A minibinder against the Lj965 prophage protein

The binder covers a patch of the Lj965 prophage protein where a loop with exposed backbone and hydrophobic side chains lies beside an acidic stretch of helix. All structures and binding outcomes described here are computed, not measured.

The target, possibly one domain of the protein: MDLEKLSDNEVDELIDEAKHFFESFTLNVPLGKFNEDHIVLGESSNLKYVWHGYKGRLDTKYSLHIRFKQNNAHLVRLCINGTRHHNYDGTIVEGNHIHLYRYVNNSIVSYAYPLDDYIFNSNDELENAIEKFLQFVHIRTDKNDTSRQALN

The starting binder, 93 residues long: RADSATVVFVLPADRELVGVSATRDADGRISAVTLTYRRKGSDLKFGRAYELAEPLDADATVRVLVRRPGASEPSATYDATFRNGELASFVRR

The predicted pose of the binder on its target:
Amino acid sequence: MDLEKLSDNEVDELIDEAKHFFESFTLNVPLGKFNEDHIVLGESSNLKYVWHGYKGRLDTKYSLHIRFKQNNAHLVRLCINGTRHHNYDGTIVEGNHIHLYRYVNNSIVSYAYPLDDYIFNSNDELENAIEKFLQFVHIRTDKNDTSRQALN
Amino acid sequence: RADSATVVFVLPADRELVGVSATRDADGRISAVTLTYRRKGSDLKFGRAYELAEPLDADATVRVLVRRPGASEPSATYDATFRNGELASFVRR
Repeated sequence: MDLEKLSDNEVDELIDEAKHFFESFTLNVPLGKFNEDHIVLGESSNLKYVWHGYKGRLDTKYSLHIRFKQNNAHLVRLCINGTRHHNYDGTIVEGNHIHLYRYVNNSIVSYAYPLDDYIFNSNDELENAIEKFLQFVHIRTDKNDTSRQALN
Repeated sequence: RADSATVVFVLPADRELVGVSATRDADGRISAVTLTYRRKGSDLKFGRAYELAEPLDADATVRVLVRRPGASEPSATYDATFRNGELASFVRR
């Protein structure tokens, strides 16, 4: 599997692969800004990812993504109340959209789709959107076989 | 000098309060508390900080009233007792 040239089927396989966060943490989903990165491991592939969450201080605009640690290419990115996006093929998607990794014309693009057929809702609060995002990319958060650090 | 406070925490029914911690100011008094919560059955924890209107002594009790969205009465009451700014007990009433 070449992370520089993933087919659509390989993208789907990596999205569906069971994953887990490398370390325990508490997300401080605050009254203010939110900007966090956390390492994620693919359980079959052993690939390392970075999960990223961002929210500005005073609004409902936020974005979530998972990217490959090796090459920083985005596998999935959710944008809520963001800016209009112009895809390489002229397609325009408004401020609520999800990007998927696509390999087109010898380059990686982050292709944007409207949310109509996805589990995400522009009205979701950040915590709910985070949980849906983890579900969508199959990052496990249950207490099964993972030892967790104590809370602070 | 204050040694107790009450915090109202609006928390949907599919979530649960799982922890409380204190932040001290430069004078060693408790100036904020962080409420840790999660969706029931999840290991993913979220924290929400509440700044206190009046700093508390480092030996203090904070009462947390958990209320569901739209409810007029608390669904749960917790007492978090701090000793030297550290959580000493966390009891549901």

At the start, the binder's fourth strand and the loop before it pair with the target's backbone at Leu27 and Val29, while binder arginines form salt bridges with Glu127 and Glu131 on the target's helix. Each mutant is made from, and compared with, the best design so far, called the parent sequence.

1. Does changing the binder's Phe46 to Glu help or harm predicted binding? It harms it. In the parent sequence, this fourth-strand ring rests against the target's Leu27, Val29, Glu127 and Ile130, whereas the mutant cannot be placed reliably. Glutamate probably fails by bringing a negative charge into a partly hydrophobic site that already contains an acid. Phe46 stays.

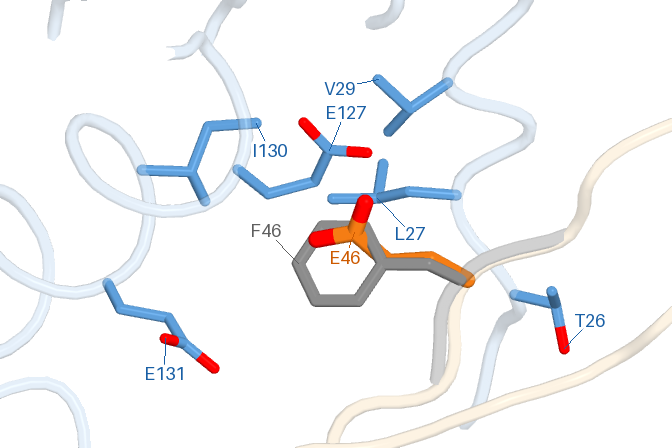
Phe46 to Glu, overlaid on the earlier pose near Leu27, Val29, Glu127 and Ile130, with the old side chain gray, the new one orange and target residues blue. Here and below, any dashes link polar atoms that lie close in one sampled model; the description keeps to bonds found in a majority of the models.

2. Is changing Arg38 to Ala and Phe46 to Asp bad news for predicted binding? Yes, it is, and no dependable pose emerges. The first change removes a third-strand positive charge near the target's Lys143, and the second again swaps the ring for an acid. The previous mutant makes Asp46 the suspect, but the two effects cannot be separated. Neither change is kept.

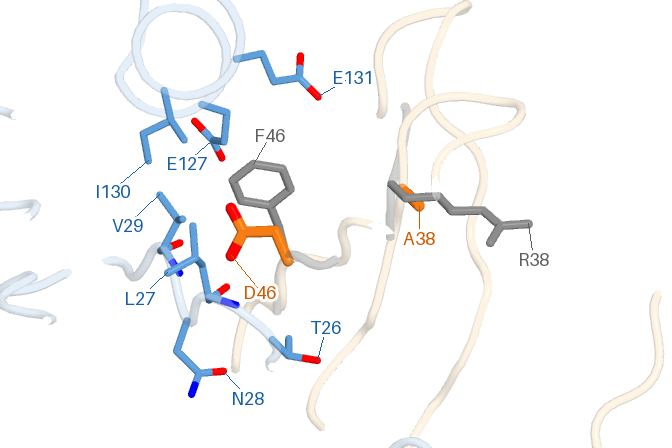
Arg38 to Ala and Phe46 to Asp, overlaid on the earlier pose near the target's Leu27, Val29, Glu127 and Ile130.

3. Is a mutant with Arg39 to Glu and Gly47 to Asn likely to gain or lose affinity? It is predicted to lose affinity. Third-strand Arg39 forms a salt bridge with the target's Glu131, and fourth-strand Gly47 makes backbone hydrogen bonds with its Leu27 and Val29. The mutant's placement is uncertain. Glu39 could turn attraction into repulsion, though neither change is tested alone. Both are dropped.

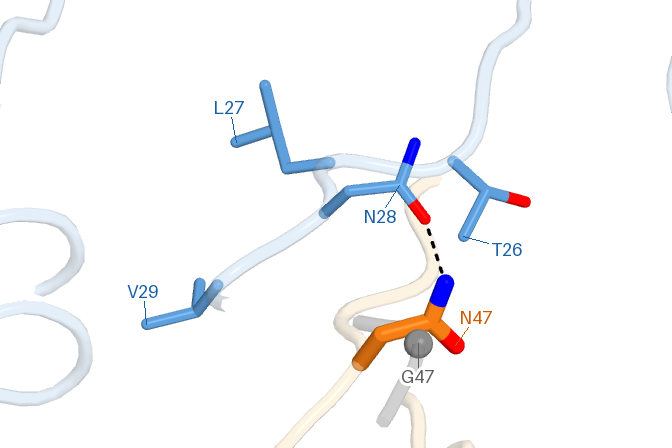
Gly47 to Asn beside the target's Thr26, Leu27, Asn28 and Val29.

4. Would Leu44 to Glu make the binder better? Probably not; predicted binding looks worse. From the loop before the fourth strand, Leu44 nestles against the target's Phe25, Leu27 and Thr141. With glutamate, the model settles on no trustworthy arrangement, plausibly because burying a charge among these mostly nonpolar neighbours is costly. Leucine remains.

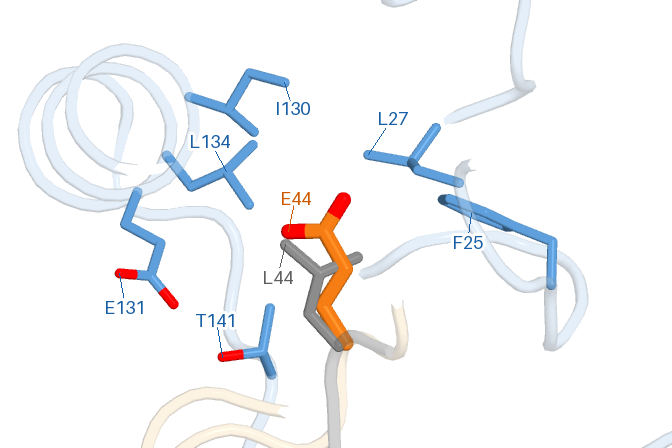
Leu44 to Glu, overlaid on the earlier pose near the target's Phe25, Leu27 and Thr141.

5. How is predicted binding affected by Phe46 to Tyr? Positively. The ring keeps the target's Leu27, Glu127 and Ile130 as neighbours, gives up Val29, and now touches and hydrogen-bonds to Glu131. The binder's Arg15 also switches its salt bridge from Glu131 to Glu127. Tyrosine seems to suit this boundary, offering a ring to the hydrophobic side and a hydroxyl to the acidic side. This mutant becomes the parent sequence.

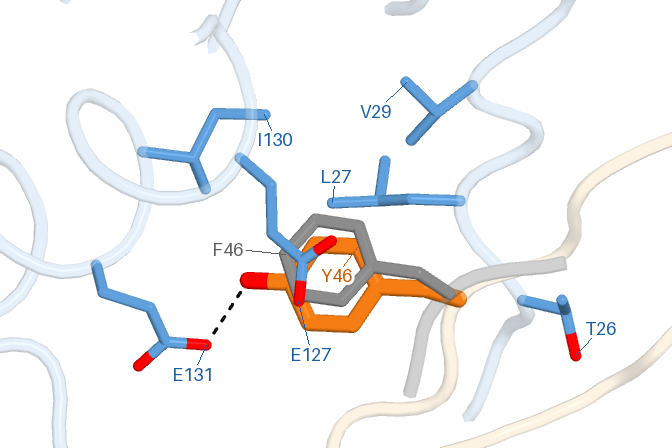
Phe46 to Tyr among the target's Leu27, Val29, Glu127, Ile130 and Glu131.

6. Does Arg15 to His help or harm predicted binding? It helps. This second-strand position gives up its salt bridge with the target's Glu127, and histidine only grazes the helix. However, the binder's Pro12 now meets Glu127, the backbone of Ala13 hydrogen-bonds to the target's Asn128, and Arg48 bonds to the backbone of its Val29. Leu44 loses touch with Leu27, and Tyr46 packs less against Glu131. The shorter side chain may let the neighbouring loop settle closer. His15 is carried forward.

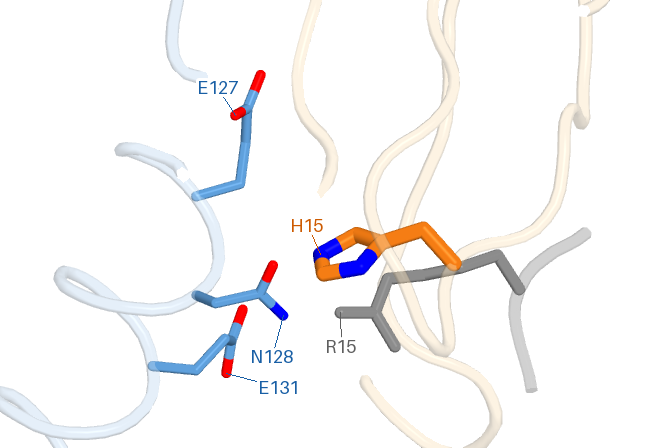
Arg15 to His beside the target's Glu127, Asn128 and Glu131.

7. Is Pro12 to Ser bad news for predicted binding? Yes, very bad news. Proline lies against the target's Glu127, but serine finds no lasting partner. The binder also loses the bond from Ala13 to Asn128 and the contact from Pro69 to Glu125, although His15 and Tyr46 gain contacts with Glu131. Proline's ring probably both supplies a packing surface and holds this loop in shape. It stays.

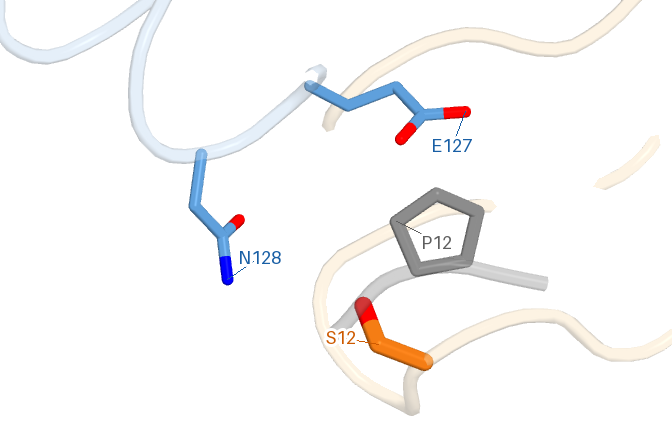
Pro12 to Ser near the target's Glu127 and Asn128.

8. Is the Ser42 to Ala mutant likely to gain or lose affinity? It is predicted to gain affinity. This loop serine hydrogen-bonds to the backbone of the target's Thr141, whereas alanine merely brushes Glu131. The binder shifts: its Pro12, His15 and Asp43 gain contacts with the target's Glu125, Glu127 and Asp142, respectively. Meanwhile, Arg39 loses its salt bridge, Asp43 its backbone bond to Thr141, and Leu44 its contact there. Releasing this anchor may allow a better overall fit. Ala42 joins the parent sequence.

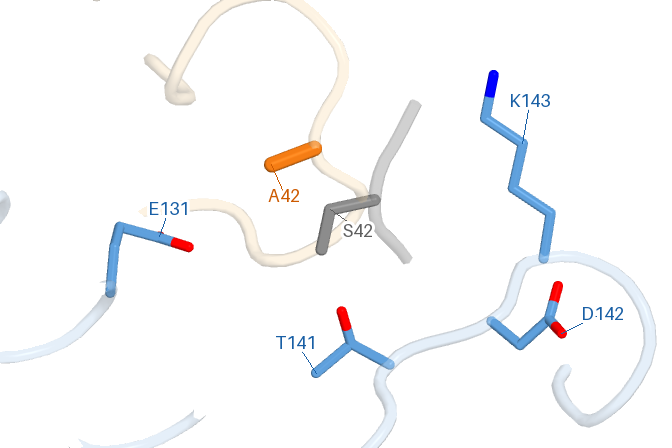
Ser42 to Ala near the target's Glu131, Thr141, Asp142 and Lys143.

9. Would Tyr37 to Phe make the binder better? Probably not; predicted binding looks far worse. This third-strand tyrosine both leans on the target's Glu127 and hydrogen-bonds to it, and the mutant has no reliable placement. Since only the hydroxyl is removed, that hydrogen bond appears central to positioning the binder. Tyr37 is retained.

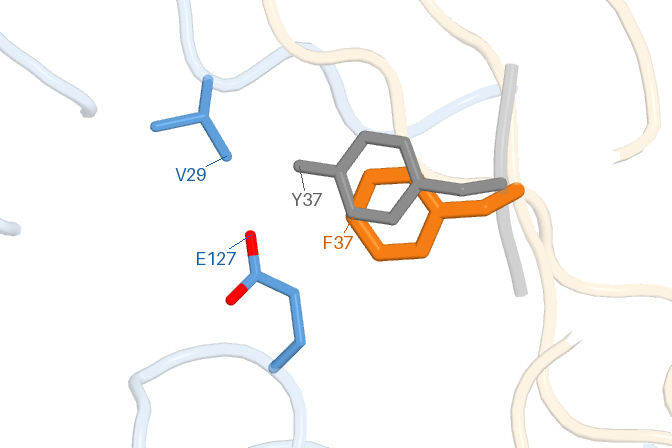
Tyr37 to Phe near the target's Val29 and Glu127.

10. How is predicted binding affected by Lys45 to Ser together with Tyr46 to His? Negatively, and by a wide margin. Lys45, in the loop, pairs through its backbone with the target's Leu27. Tyr46 contacts Leu27, Glu127 and Ile130 and hydrogen-bonds to both Glu131 and the backbone of Glu127. The mutant yields no credible pose. Histidine may be too small and polar to replace tyrosine, but serine could share the blame. Both changes are discarded.

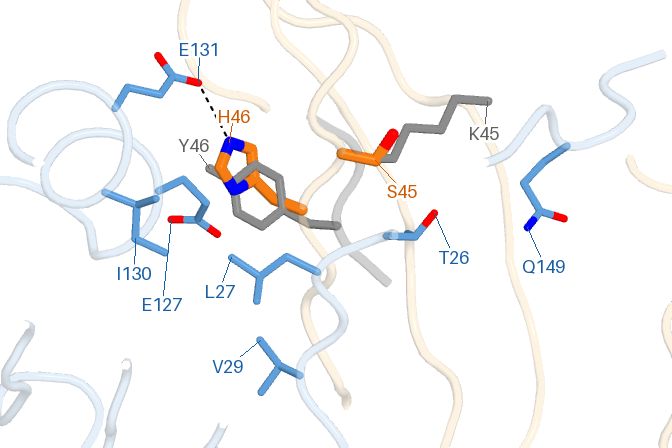
Lys45 to Ser and Tyr46 to His near the target's Thr26, Leu27, Glu127, Ile130 and Glu131.

11. Do Pro12 to Gln and Arg39 to Asn together help or harm predicted binding? They harm it greatly. Gln12 trades proline's contacts with the target's Glu125 and Glu127 for a hydrogen bond to Asn128, while Asn39 keeps touching Glu131 and adds a hydrogen bond to it. The binder shifts, again losing the contacts of Ala13 and Pro69. The resemblance to the Ser12 mutant suggests, without proving, that losing proline is the problem. The parent sequence stands.

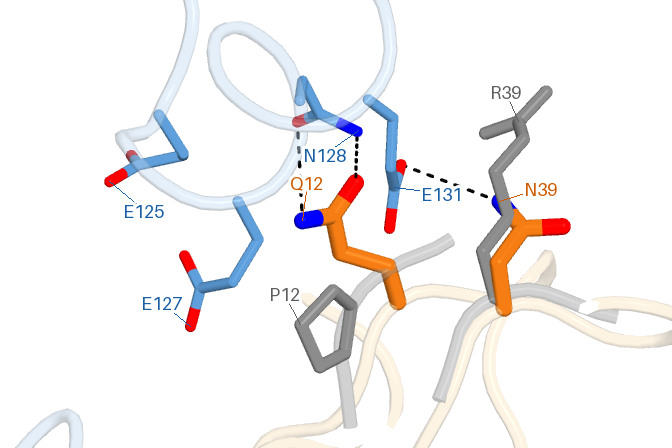
Pro12 to Gln and Arg39 to Asn, with the old binder overlaid on the new pose, near the target's Glu125, Glu127, Asn128 and Glu131.

12. Is His15 to Asn bad news for predicted binding? Yes, severely so. Histidine by now rests against the target's Glu127, and asparagine holds no consistent contact. The backbone of the binder's Ala13 switches from Asn128 to Glu125, while Pro12 loses Glu125 and Tyr46 loses Ile130. Being shorter than arginine is evidently not enough; histidine's flat ring may fill this space particularly well. His15 stays.

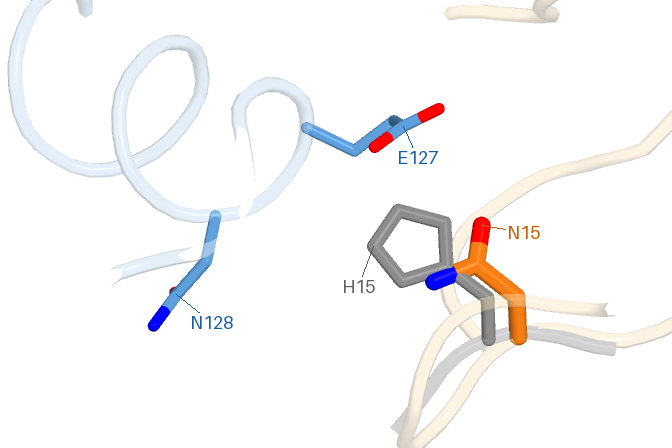
His15 to Asn near the target's Glu127 and Asn128.

13. Is the Tyr37 to Arg mutant likely to gain or lose affinity? It is predicted to lose a great deal. Arginine might seem a natural partner for the target's Glu127, yet it replaces tyrosine's hydrogen bond and packing with no stable contact, and the binder adopts a different pose. Together with the phenylalanine result, this suggests a need for a hydrogen-bond donor held in place by a rigid ring. Tyrosine remains.

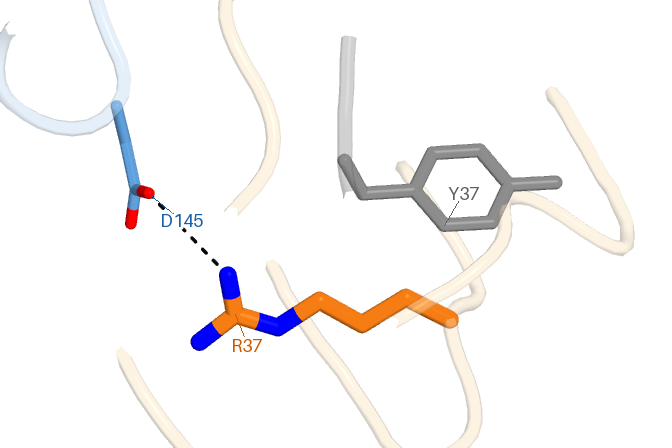
Tyr37 to Arg, with the old binder overlaid on the new pose and the target's Asp145 shown.

14. Would Phe9 to His together with Gly47 to Asn make the binder better? Probably, yes; predicted binding improves. First-strand position 9 has no persistent target contact before or after. Asn47 preserves the backbone pairing with the target's Leu27 and Val29, adds contacts with Thr26 and Asn28, and hydrogen-bonds to Asn28. The binder's Arg48 exchanges its salt bridge with Glu127 for one with Asp59, bonds to the backbone of Pro30 and nears the positive Lys55, while Tyr46 loses Ile130. Asn47 is the more visible contributor, though neither change is isolated. Its earlier failure may therefore reflect Glu39 or the different parent sequence. Both changes are carried forward.

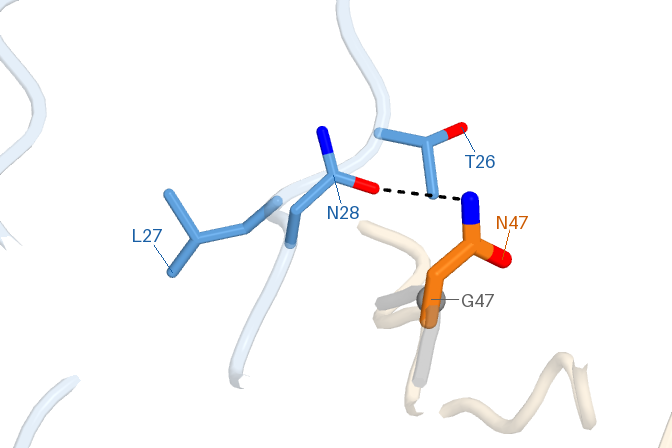
Gly47 to Asn beside the target's Thr26, Leu27 and Asn28.

15. How is predicted binding affected by Leu44 to Met? Negatively. Leucine at this stage touches the target's Phe25, while methionine reaches Phe21 and Leu134 as well. The contacts alone do not explain the loss. Perhaps a flexible, unbranched chain costs more to fix in place than branched leucine does. Leu44 is kept.

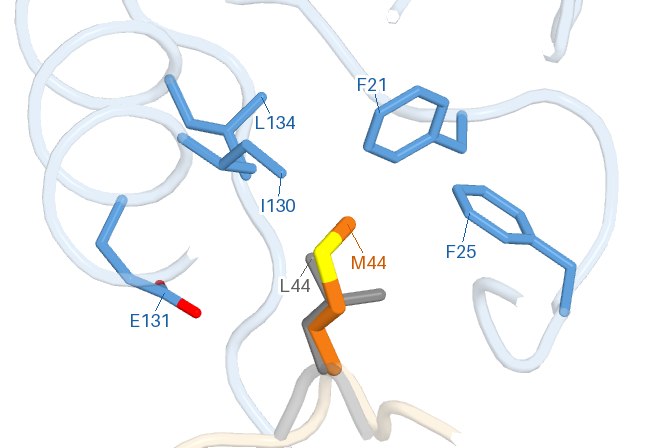
Leu44 to Met near the target's Phe21, Phe25 and Leu134.

16. Does Asp43 to Ala help or harm predicted binding? Neither, really. This loop aspartate touches the target's Thr141 and Asp142, and alanine keeps only Thr141. The acidic side chain seems to contribute little, which is reasonable beside another acid. The parent sequence keeps Asp43.

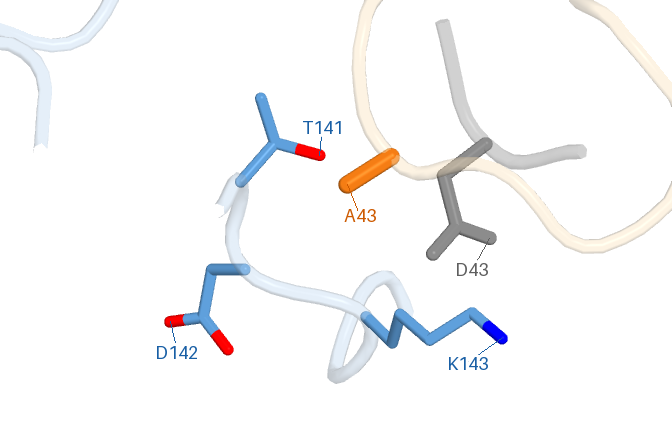
Asp43 to Ala near the target's Thr141, Asp142 and Lys143.

17. Is Lys45 to Leu bad news for predicted binding? No, it is neither good nor bad. Both residues lie against the target's Thr26 and pair through the backbone with Leu27, and the binder's Asp43 picks up a contact with Lys143. Position 45 apparently works through its backbone and the carbon portion of its side chain, with no need for a charge. Lys45 stays.

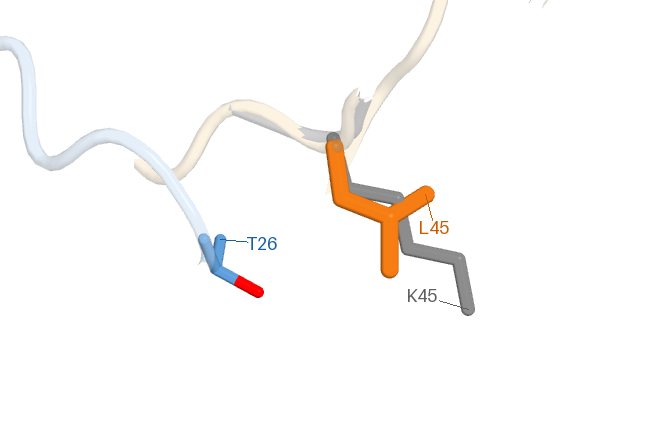
Lys45 to Leu beside the target's Thr26.

18. Is the Pro12 to Leu mutant likely to gain or lose affinity? It is predicted to lose heavily. Leucine touches the target's Asn128 instead of Glu125 and Glu127, and the binder shifts. Its Arg39 gains a salt bridge with Glu131 and a bond to Thr141, but Ala13 and Arg39 both lose their bonds to Asn128, His15 leaves Glu127, and Arg38 approaches the like-charged Lys143. A nonpolar replacement fails too, pointing to proline's particular shape. The change is dropped.

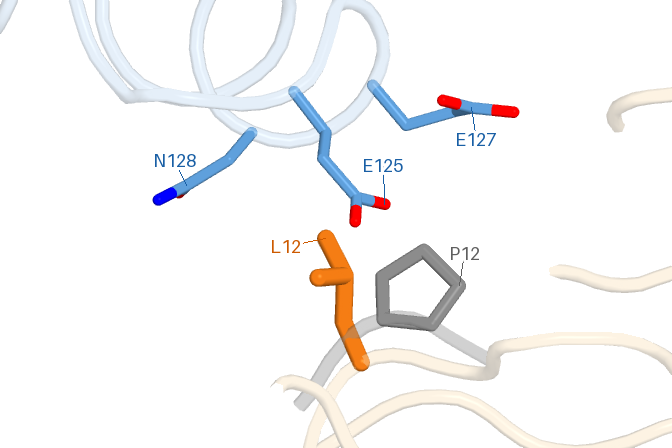
Pro12 to Leu, with the old binder overlaid on the new pose, near the target's Glu125, Glu127 and Asn128.

The best design overall is mutant 14, which carries Phe9 to His, Arg15 to His, Ser42 to Ala, Phe46 to Tyr and Gly47 to Asn. Its predicted binding is far better than that of the starting binder, and its interface is modelled with confidence.

Its sequence: RADSATVVHVLPADHELVGVSATRDADGRISAVTLTYRRKGADLKYNRAYELAEPLDADATVRVLVRRPGASEPSATYDATFRNGELASFVRR

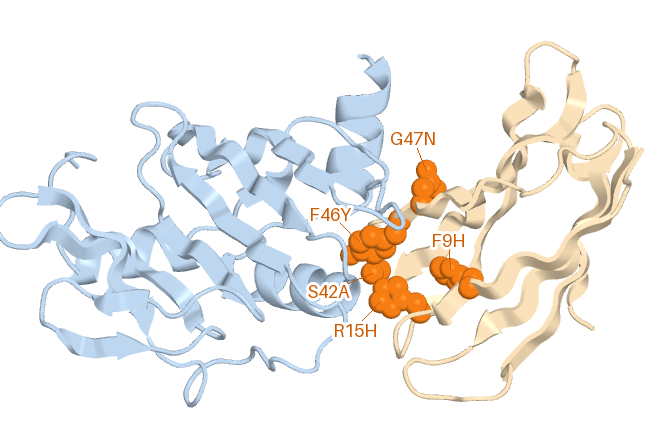
The whole final complex, with the target pale blue, the binder pale orange and side chains that differ from the start as orange spheres.

Along the target's loop, the predictions favor backbone pairing from binder positions 45 and 47 to Leu27 and Val29. Position 45 accepts lysine or leucine, and asparagine at 47 can also bond to the target's Asn28. The binder's Leu44 covers Phe25, while Arg48 and Tyr50 extend the interface to Leu31, with Arg48 also reaching Asp59.

At the acidic helix, the predictions favor well-fitted rings: the binder's Tyr37 bonding to Glu127, Tyr46 spanning Leu27 and Glu131, His15 against Glu127, and Pro12 beside the Ala13 backbone bond to Asn128. Alanine is preferred to serine at 42, and position 43 tolerates losing its acid.

The predictions argue against acids at 44 and 46, methionine at 44, asparagine at 15, and replacing Pro12 or Tyr37. They also warn against assuming that an acidic surface simply wants arginine, since fit here appears to matter more than extra salt bridges.